# A minibinder against a DUF6036 domain-containing protein

Our target, a DUF6036 domain-containing protein from unclassified Candidatus Micrarchaeota: MRKSFSKEELNAAFRRIGCSLETPVEAYLIGGGAMCFRNQKAGTKDLDLIFRSVQDFRSFASAIEKIGFFEAKQVETEYKDLMAAGIWKNSEDFRIDMFVNTVCRALHLSDGMVKRAQPLADYGKLAVKLASNEDIILFKGITERQDDANDIAAIISQADVGWDVVLDECKAQSMEHKWYGLLYNKFAEIEEKHKISAPIMKDLLELDRKSILEEAYARMLSHGMKKENAIAELRKRGFTKKELAHLIS

Our starting design, a 63-residue minibinder: MKYSKNMIKQLTKYVKKNTKLSEPEAKKLVLKFIEEYEKGGGYTFVEIFRNIQVYFLLFLMKK

Backbone model:
Amino acid sequence: MRKSFSKEELNAAFRRIGCSLETPVEAYLIGGGAMCFRNQKAGTKDLDLIFRSVQDFRSFASAIEKIGFFEAKQVETEYKDLMAAGIWKNSEDFRIDMFVNTVCRALHLSDGMVKRAQPLADYGKLAVKLASNEDIILFKGITERQDDANDIAAIISQADVGWDVVLDECKAQSMEHKWYGLLYNKFAEIEEKHKISAPIMKDLLELDRKSILEEAYARMLSHGMKKENAIAELRKRGFTKKELAHLIS
Amino acid sequence: MKYSKNMIKQLTKYVKKNTKLSEPEAKKLVLKFIEEYEKGGGYTFVEIFRNIQVYFLLFLMKK
């Protein structure tokens, strides 16, 4: 059974890490750890830290190895999907999941996320910044894990969420990876279980339909279908004239 | 290596919502799809979800 760690224990860990660093490192705290510092959770089993560079990641890894952390050789299946750059733990089974820019190979620490992050404290050479509530919702929203849905519900219940911020960041991040439907499904799970509705669900569904339409159209053309025939086929599959209007012009 | 029960549940729900398949039929399809992607190795939940969406567009939405 893995121990949950309190805000006070996390604070103490960051102070020790700050003392062990040889160079300044900036780390962005997401997940349950960030929620603990906002009093949204009593404890967490892991710290999830994003670094903006490989150098900061390596410096941090070196520092925590000096204080008894070692790289984990095997991790639970549910954590492999996060695609961490590395996972370290100590003798107390305190685990630190470390990422360089990207989580789940899908969501990047953007300039917008950096600007929204709240400085936690300056632990000497370690500067920890808390990801915003909005950005934590996104990081948790693209996983398959049920605990992440519960965490999102807790954030919504305890904070004023900037839903326009969530949607705008989702659009900026989803242009390449197209995960609107996945986020929609997570919010649908939350609505079913916790009776909490995210105001952006209709927007997400519309964006999802648009992204599917664009991919379908591109694939039809790449397989040799003429534009007019591709549009006719999309109409047969249930896309409206309004949804297709930008392709006709 | 296996994908989690909750992942399979979420994918099955998505398939059922977007098709006329029963839940057992949807689950069977999801498991078959995951098995094919396991042979290729290393896919994340995000990647599998998107591939299932594209698969539906190309095969199951065609009637």
């Amino acid at each position: 059974m893995r121990k949950s760690f309190s805000k006070e224990e996390l604070n103490a860990a960051f102070r020790r890490i700050g003392c062990s660093l040889e160079t300044p490192v900036e780390a962005y705290l997401i997940g349950g750890g960030a929620m603990c510092f906002r009093n949204q959770k009593a404890g967490t089993k892991d710290l999830d830290l994003i670094f903006r560079s490989v150098q900061d990641f390596r410096s941090f890894a070196s520092a925590i190895e000096k204080i008894g952390f070692f790289e984990a050789k095997q991790v639970e299946t549910e954590y492999k999907d996060l695609m961490a750059a590395g996972i370290w733990k100590n003798s107390e089974d305190f685990r630190i999941d470390m990422f360089v820019n990207t989580v789940c190979r899908a969501l990047h620490l953007s300039d917008g996320m950096v600007k929204r992050a709240q400085p936690l404290a300056d632990y000497g050479k370690l500067a920890v910044k808390l990801a915003s509530n909005e950005d934590i919702i996104l990081f948790k929203g693209i996983t398959e894990r049920q605990d992440d849905a519960n965490d999102i519900a807790a954030i919504i219940s305890q904070a004023d969420v900037g839903w326009d911020v969530v949607l705008d960041e989702c659009k900026a991040q989803s242009m390449e990876h197209k995960w609107y439907g996945l986020l929609y499904n997570k919010f649908a799970e939350i609505e079913e279980k916790h009776k909490i509705s995210a105001p952006i669900m209709k927007d997400l569904l519309e964006l999802d339909r648009k992204s599917i339409l664009e991919e379908a159209y591109a694939r039809m053309l790449s397989h040799g279908m003429k534009k007019e025939n591709a549009i006719a086929e999309l109409r047969k599959r249930g896309f409206t004239k309004k949804e297709l209007a930008h392709l006709i012009s | 290596m296996k994908y989690s029960k909750n992942m399979i549940k979420q994918l099955t729900k998505y398939v059922k919502k977007n098709t006329k398949l029963s839940e057992p039929e949807a689950k069977k399809l999801v498991l078959k799809f995951i098995e094919e992607y396991e042979k290729g190795g290393g896919y994340t939940f995000v990647e599998i979800f998107r591939n299932i969406q594209v698969y539906f567009l190309l095969f199951l939405m065609k009637k």

Every structure and every verdict on binding here was computed, not measured.

## Helix 1 and the far end of helix 3

We began with Lys13Phe, and the binder ended up with stronger predicted binding. In the binder's first helix, Lys13 had formed a salt bridge with the target's Glu192. The phenylalanine lay across the target's Asn185, Ala188, Glu189 and Glu192. Even polar side chains offer carbon to pack against, which may be why a flat ring suited this patch. This became the working design.

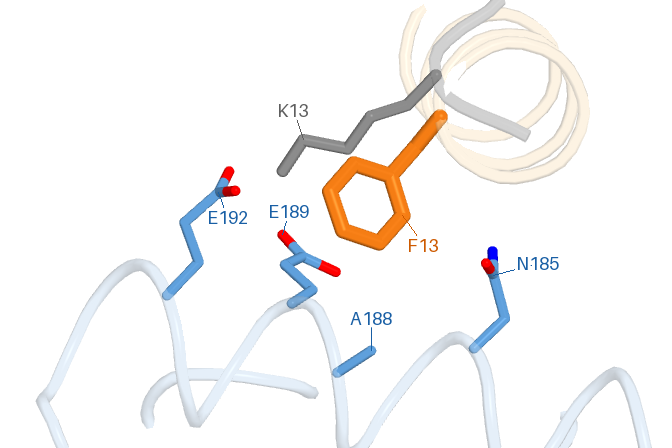
Lys13Phe beside target Asn185, Ala188, Glu189 and Glu192, with the old side chain gray, the new one orange and target residues blue. Throughout, dashed lines are the polar contacts of just the one model drawn; the text counts only contacts that most of the models share.

As for Leu57Phe, in helix 3, it was predicted to bind much like the working design. The ring kept leucine's contacts with the target's Ile212 and Arg237 and also reached Ala216, Leu234 and Phe239. Notice that touching more of the target brought no clear gain. Leu57 stayed.

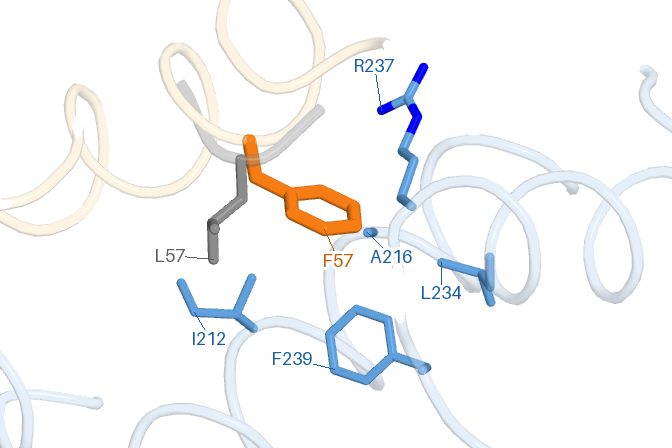
Leu57Phe with target Ile212, Ala216, Leu234, Arg237 and Phe239.

## Position 49 and the N-terminus

Relative to the working design, Tyr37Lys/Phe49Leu was predicted to bind far worse. Tyr37, in helix 2, had made no steady contact, while Phe49, in helix 3, had rested on the target's Gly181, Leu182 and Asn185. The variant could not be placed reliably on the target, so there were no new contacts to read, and neither swap could be singled out.

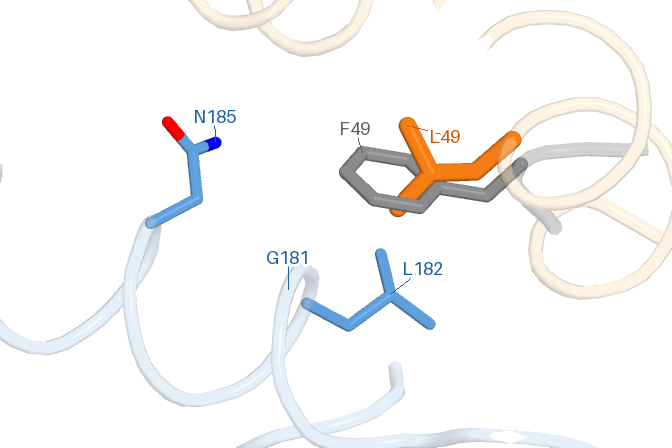
Phe49Leu with target Gly181, Leu182 and Asn185.

The next step tested Phe49Trp alone, and the result was a far looser binder in the prediction. Tryptophan touched the same target residues as phenylalanine, while the binder's Gln10 lost its packing on the target's Glu144. Those contacts hardly explained so large a drop. Perhaps the larger ring fitted poorly where the two helices met. We kept Phe49.

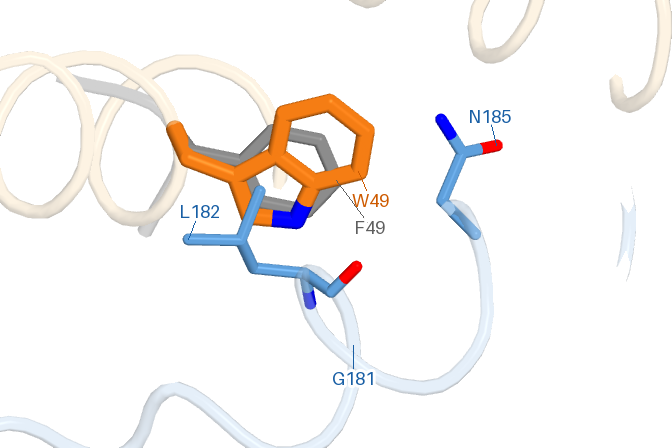
Phe49Trp with target Gly181, Leu182 and Asn185.

With Met1Trp swapped in, predicted binding ended up about where it had been. The methionine, at the binder's N-terminus, had no lasting partner, whereas tryptophan lay against the target's Lys80, Asp81 and Met83. Pinning down a mobile chain end may cost as much as it gains. The swap was set aside.

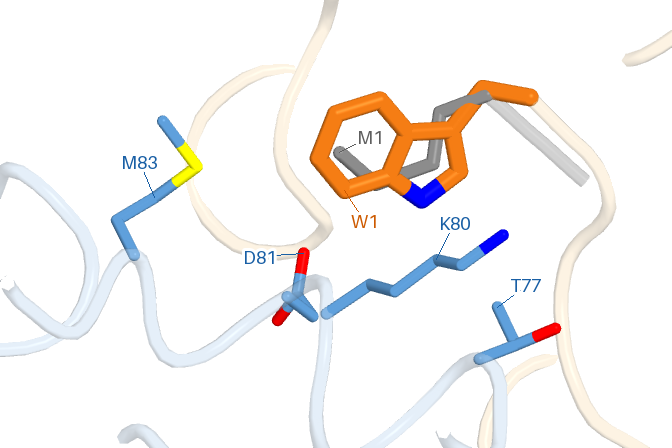
Met1Trp near target Thr77, Lys80, Asp81 and Met83.

## The contact faces of helices 1 and 3

For Phe13Leu/Val54Glu, the prediction was looser binding. Leucine held none of the ring's contacts at position 13. In helix 3, Val54 had packed against the target's Glu215 and Arg219; glutamate made a salt bridge with the arginine but also put negative charge beside Glu215. The whole binder shifted its position. Lost packing, repulsion or both could have been responsible, and neither swap was kept.

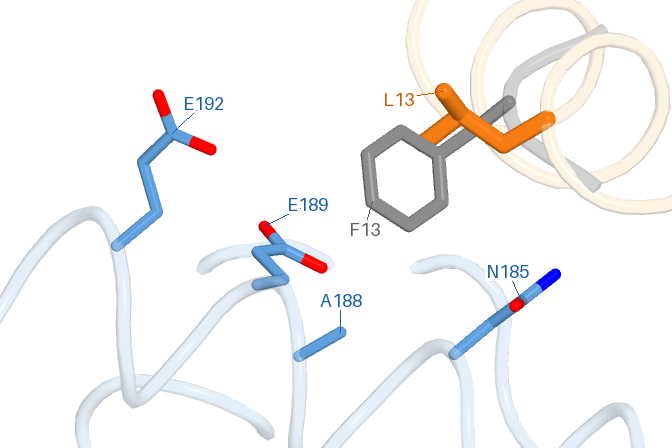
Phe13Leu with target Asn185, Ala188, Glu189 and Glu192.

Compared with the working design, Phe13Leu/Leu57Trp was expected to bind worse. Again Leu13 made no steady contact. Trp57 kept the packing on the target's Ile212 and the backbone hydrogen bond to Arg237, and added Phe239. Since this step and the previous one shared Phe13Leu, suspicion fell on the missing ring, although that swap was never tested alone.

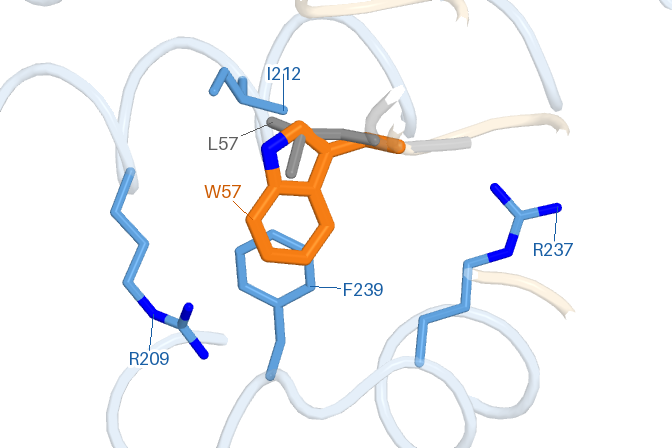
Leu57Trp near target Arg209, Ile212, Arg237 and Phe239.

Then it was the turn of Val46Tyr/Phe49Thr, which gave a much weaker predicted binder. Early in helix 3, Val46 had nestled against the target's Ala106, Trp179 and Leu182. Tyrosine gave up Ala106 and reached His177 and Lys178, hydrogen bonding to the lysine's backbone. Thr49 touched only the target's Leu182, losing Gly181 and Asn185. A small polar side chain plausibly could not cover the ring's footprint, though the bulkier Tyr46 may also have contributed.

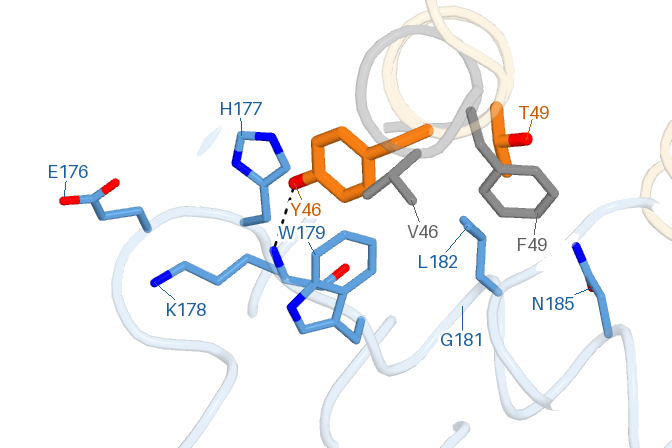
Val46Tyr/Phe49Thr with target His177, Lys178, Trp179, Gly181, Leu182 and Asn185.

With Lys17Arg/Met61Tyr swapped in, the binder came out stronger in the prediction. Lys17, in helix 1, had no steady contact in the working design. Arginine lay along the target's Tyr184, Asn185 and Ala188 and hydrogen bonded to Asn185, a double role that suits its flat guanidinium group. Position 61, in the binder's tail, had no steady partner before or after. Arginine was thus the likelier contributor, but the swaps were not separated, and both entered the working design.

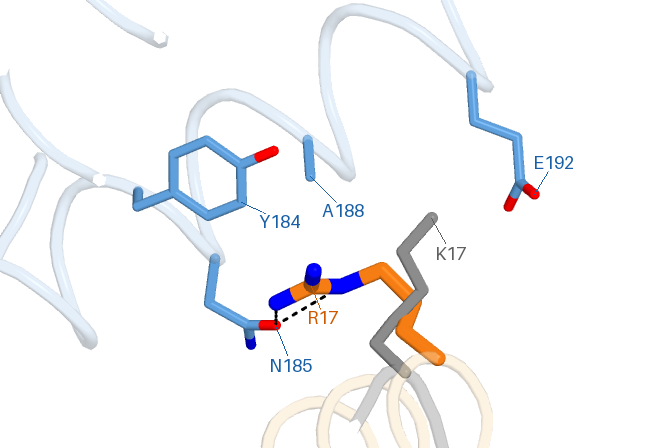
Lys17Arg with target Tyr184, Asn185, Ala188 and Glu192.

As for Glu47Asp/Gln53Leu, both in helix 3, the modelled binding was far looser. The shorter Asp47 still formed a salt bridge with the target's Arg105. Leu53 still touched the target's Ile212 but could not make glutamine's hydrogen bond to Asp208, which now paired with the binder's Tyr14 and Arg17. Losing glutamine's polar tip may have mattered, though shortening the acid could have too. Both swaps were dropped.

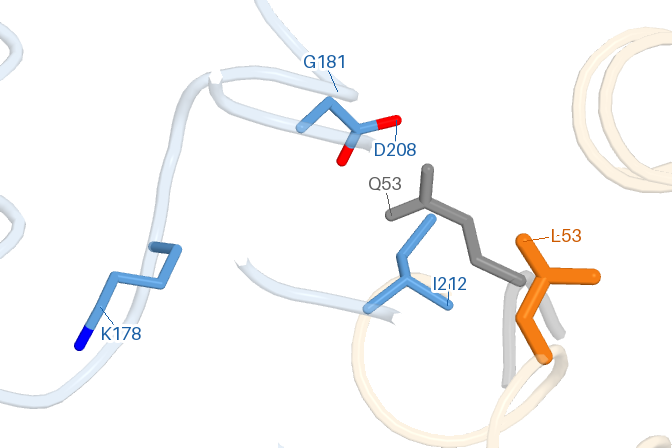
Gln53Leu near target Lys178, Gly181, Asp208 and Ile212.

Against the working design, Phe13Trp/Lys62Glu was computed to bind worse. Phe13 had covered the target's Asn185, Ala188 and Glu189; tryptophan, despite its size, held only Glu189. In the tail, Lys62 had leaned on the target's Arg237 despite their like charges, and glutamate merely grazed it, forming no salt bridge. Position 13 seemed to prefer phenylalanine's shape, but the paired swap left that an inference.

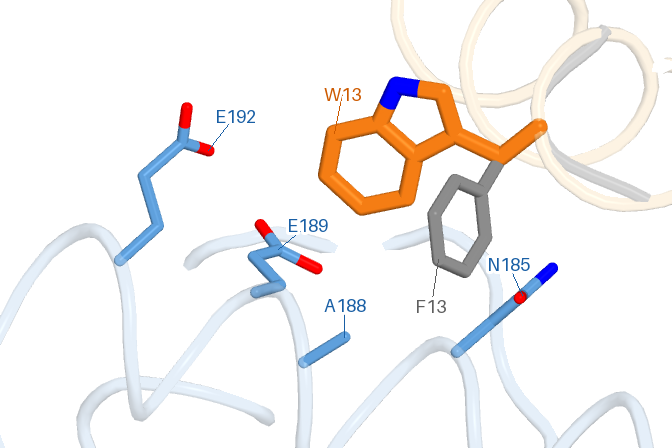
Phe13Trp, with the old binder laid onto the new pose, beside target Asn185, Ala188, Glu189 and Glu192.

## Around the target's Arg219

The next step examined Tyr55Glu, and the result was a tighter predicted binder. Tyr55, in helix 3, had made no lasting contact, while glutamate formed a salt bridge with the target's Arg219. Recall that a glutamate at position 54 had reached the same arginine but sat close to the target's Glu215. One position along, the acid apparently gained the attraction without that repulsion. Glu55 joined the working design.

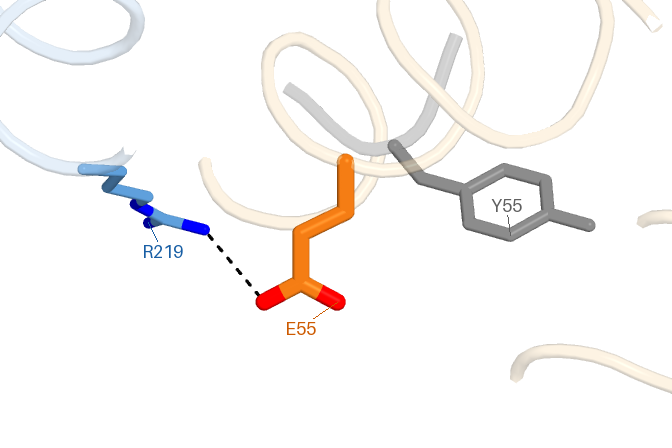
Tyr55Glu with target Arg219.

Swapping in Tyr3Ile/Val54Ile left predicted binding about the same. Position 3, in the binder's opening loop, had no steady contact either way. Ile54 kept valine's packing on the target's Glu215, Ala216 and Arg219 and extended to Ile212. There seemed to be room for a slightly larger hydrophobic side chain but little reward, so the working design stood.

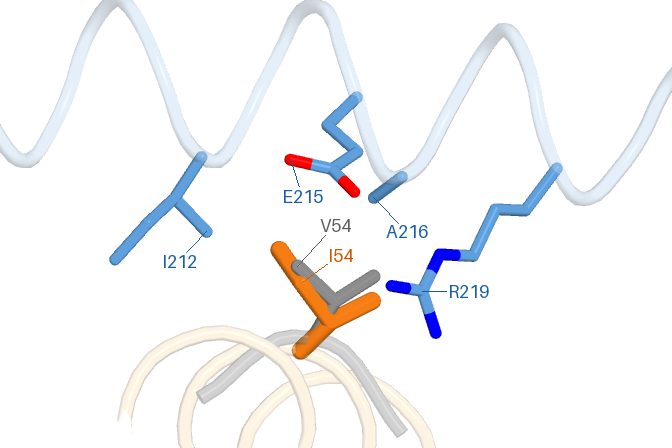
Val54Ile with target Ile212, Glu215, Ala216 and Arg219.

## The target's Glu144 loop and the binder's ends

In the case of Met7Leu, in helix 1, the binder was predicted to hold on more loosely. Methionine had packed against the target's Glu144, which leucine only brushed. Along the helix, the binder's Phe13 also lost contact with the target's Glu189 and Glu192. The branched leucine probably lacked methionine's flexible reach, and Met7 stayed.

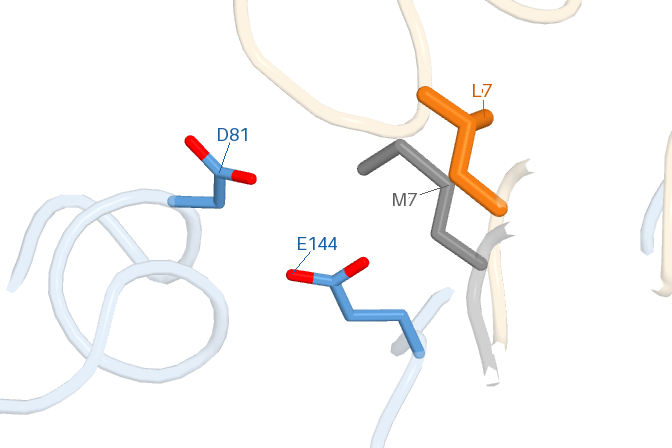
Met7Leu near target Asp81 and Glu144.

Relative to the working design, Leu60Tyr was expected to bind about equally. At this end of helix 3, neither side chain engaged the target steadily. Some contacts came and went elsewhere with no clear net effect, and we kept leucine.

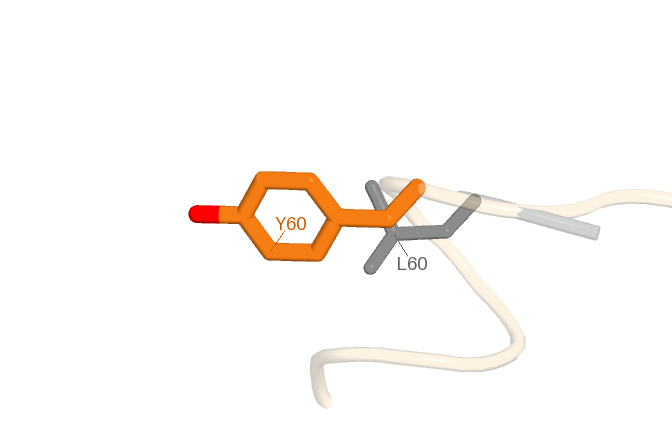
Leu60Tyr, with no target residue close enough to be drawn.

Then Tyr3Ala was evaluated, and it gave a binder modelled as about as tight as the working design. Neither residue had a steady partner, suggesting that the ring was dispensable. Elsewhere the binder's Glu55 lost its salt bridge, while Tyr61 gained packing on the target's Met225 and Glu233. The swap was not carried forward.

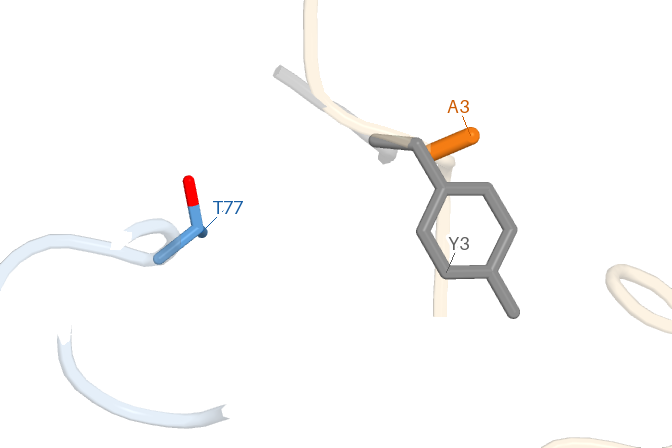
Tyr3Ala near target Thr77.

With Phe45Tyr swapped in, the binder ended up weaker in the prediction. At the start of helix 3, Phe45 had packed against the target's Thr143, Glu144 and Leu182, with its backbone hydrogen bonded to Asp81. Tyrosine kept that packing and added Ile142, but the backbone bond disappeared. Making room for the hydroxyl may have nudged the helix tip out of place. Phe45 stayed.

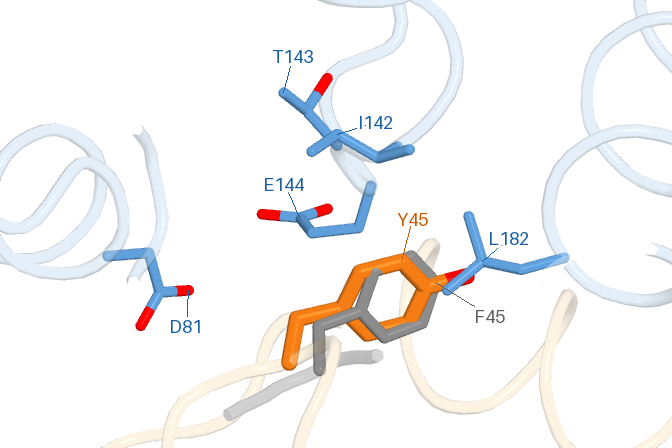
Phe45Tyr with target Asp81, Ile142, Thr143, Glu144 and Leu182.

## The interface as a whole

The best design carried Lys13Phe/Lys17Arg/Tyr55Glu/Met61Tyr. It had a confidently modelled interface and was predicted to bind far better than the start.

Its sequence: MKYSKNMIKQLTFYVKRNTKLSEPEAKKLVLKFIEEYEKGGGYTFVEIFRNIQVEFLLFLYKK

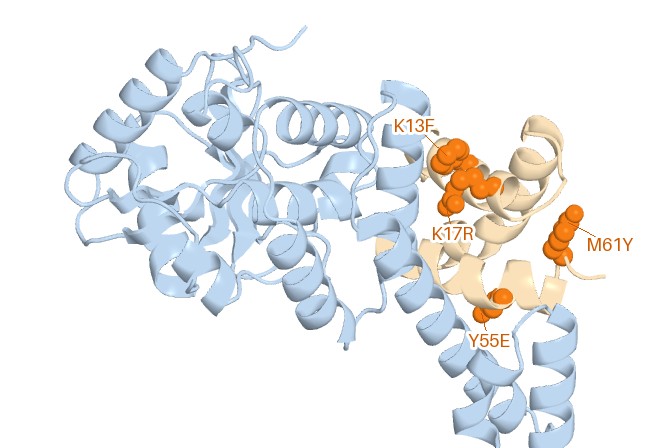
The final complex, with the target pale blue, the binder pale orange and side chains that differ from the start as orange spheres.

So what did this target want? The predictions favored a hydrophobic core of binder Phe45, Val46 and Phe49 around the target's Leu182. Along helix 3, the best design paired Glu47 with the target's Arg105, Arg50 with Glu215, Gln53 with Asp208 and Glu55 with Arg219, while position 54 accepted valine or isoleucine. On helix 1, the predictions favored a flexible methionine at 7, a phenylalanine at 13 and probably an arginine at 17.

They argued against a larger ring at 49, a hydroxyl at 45 and leucine at 7. Less certainly, because these came in pairs, they disfavored smaller residues at 49, leucine or tryptophan at 13, tyrosine at 46, aspartate at 47, leucine at 53 and an acid at 54. Extra aromatic contact at the edges, at positions 1 and 57, brought no predicted gain.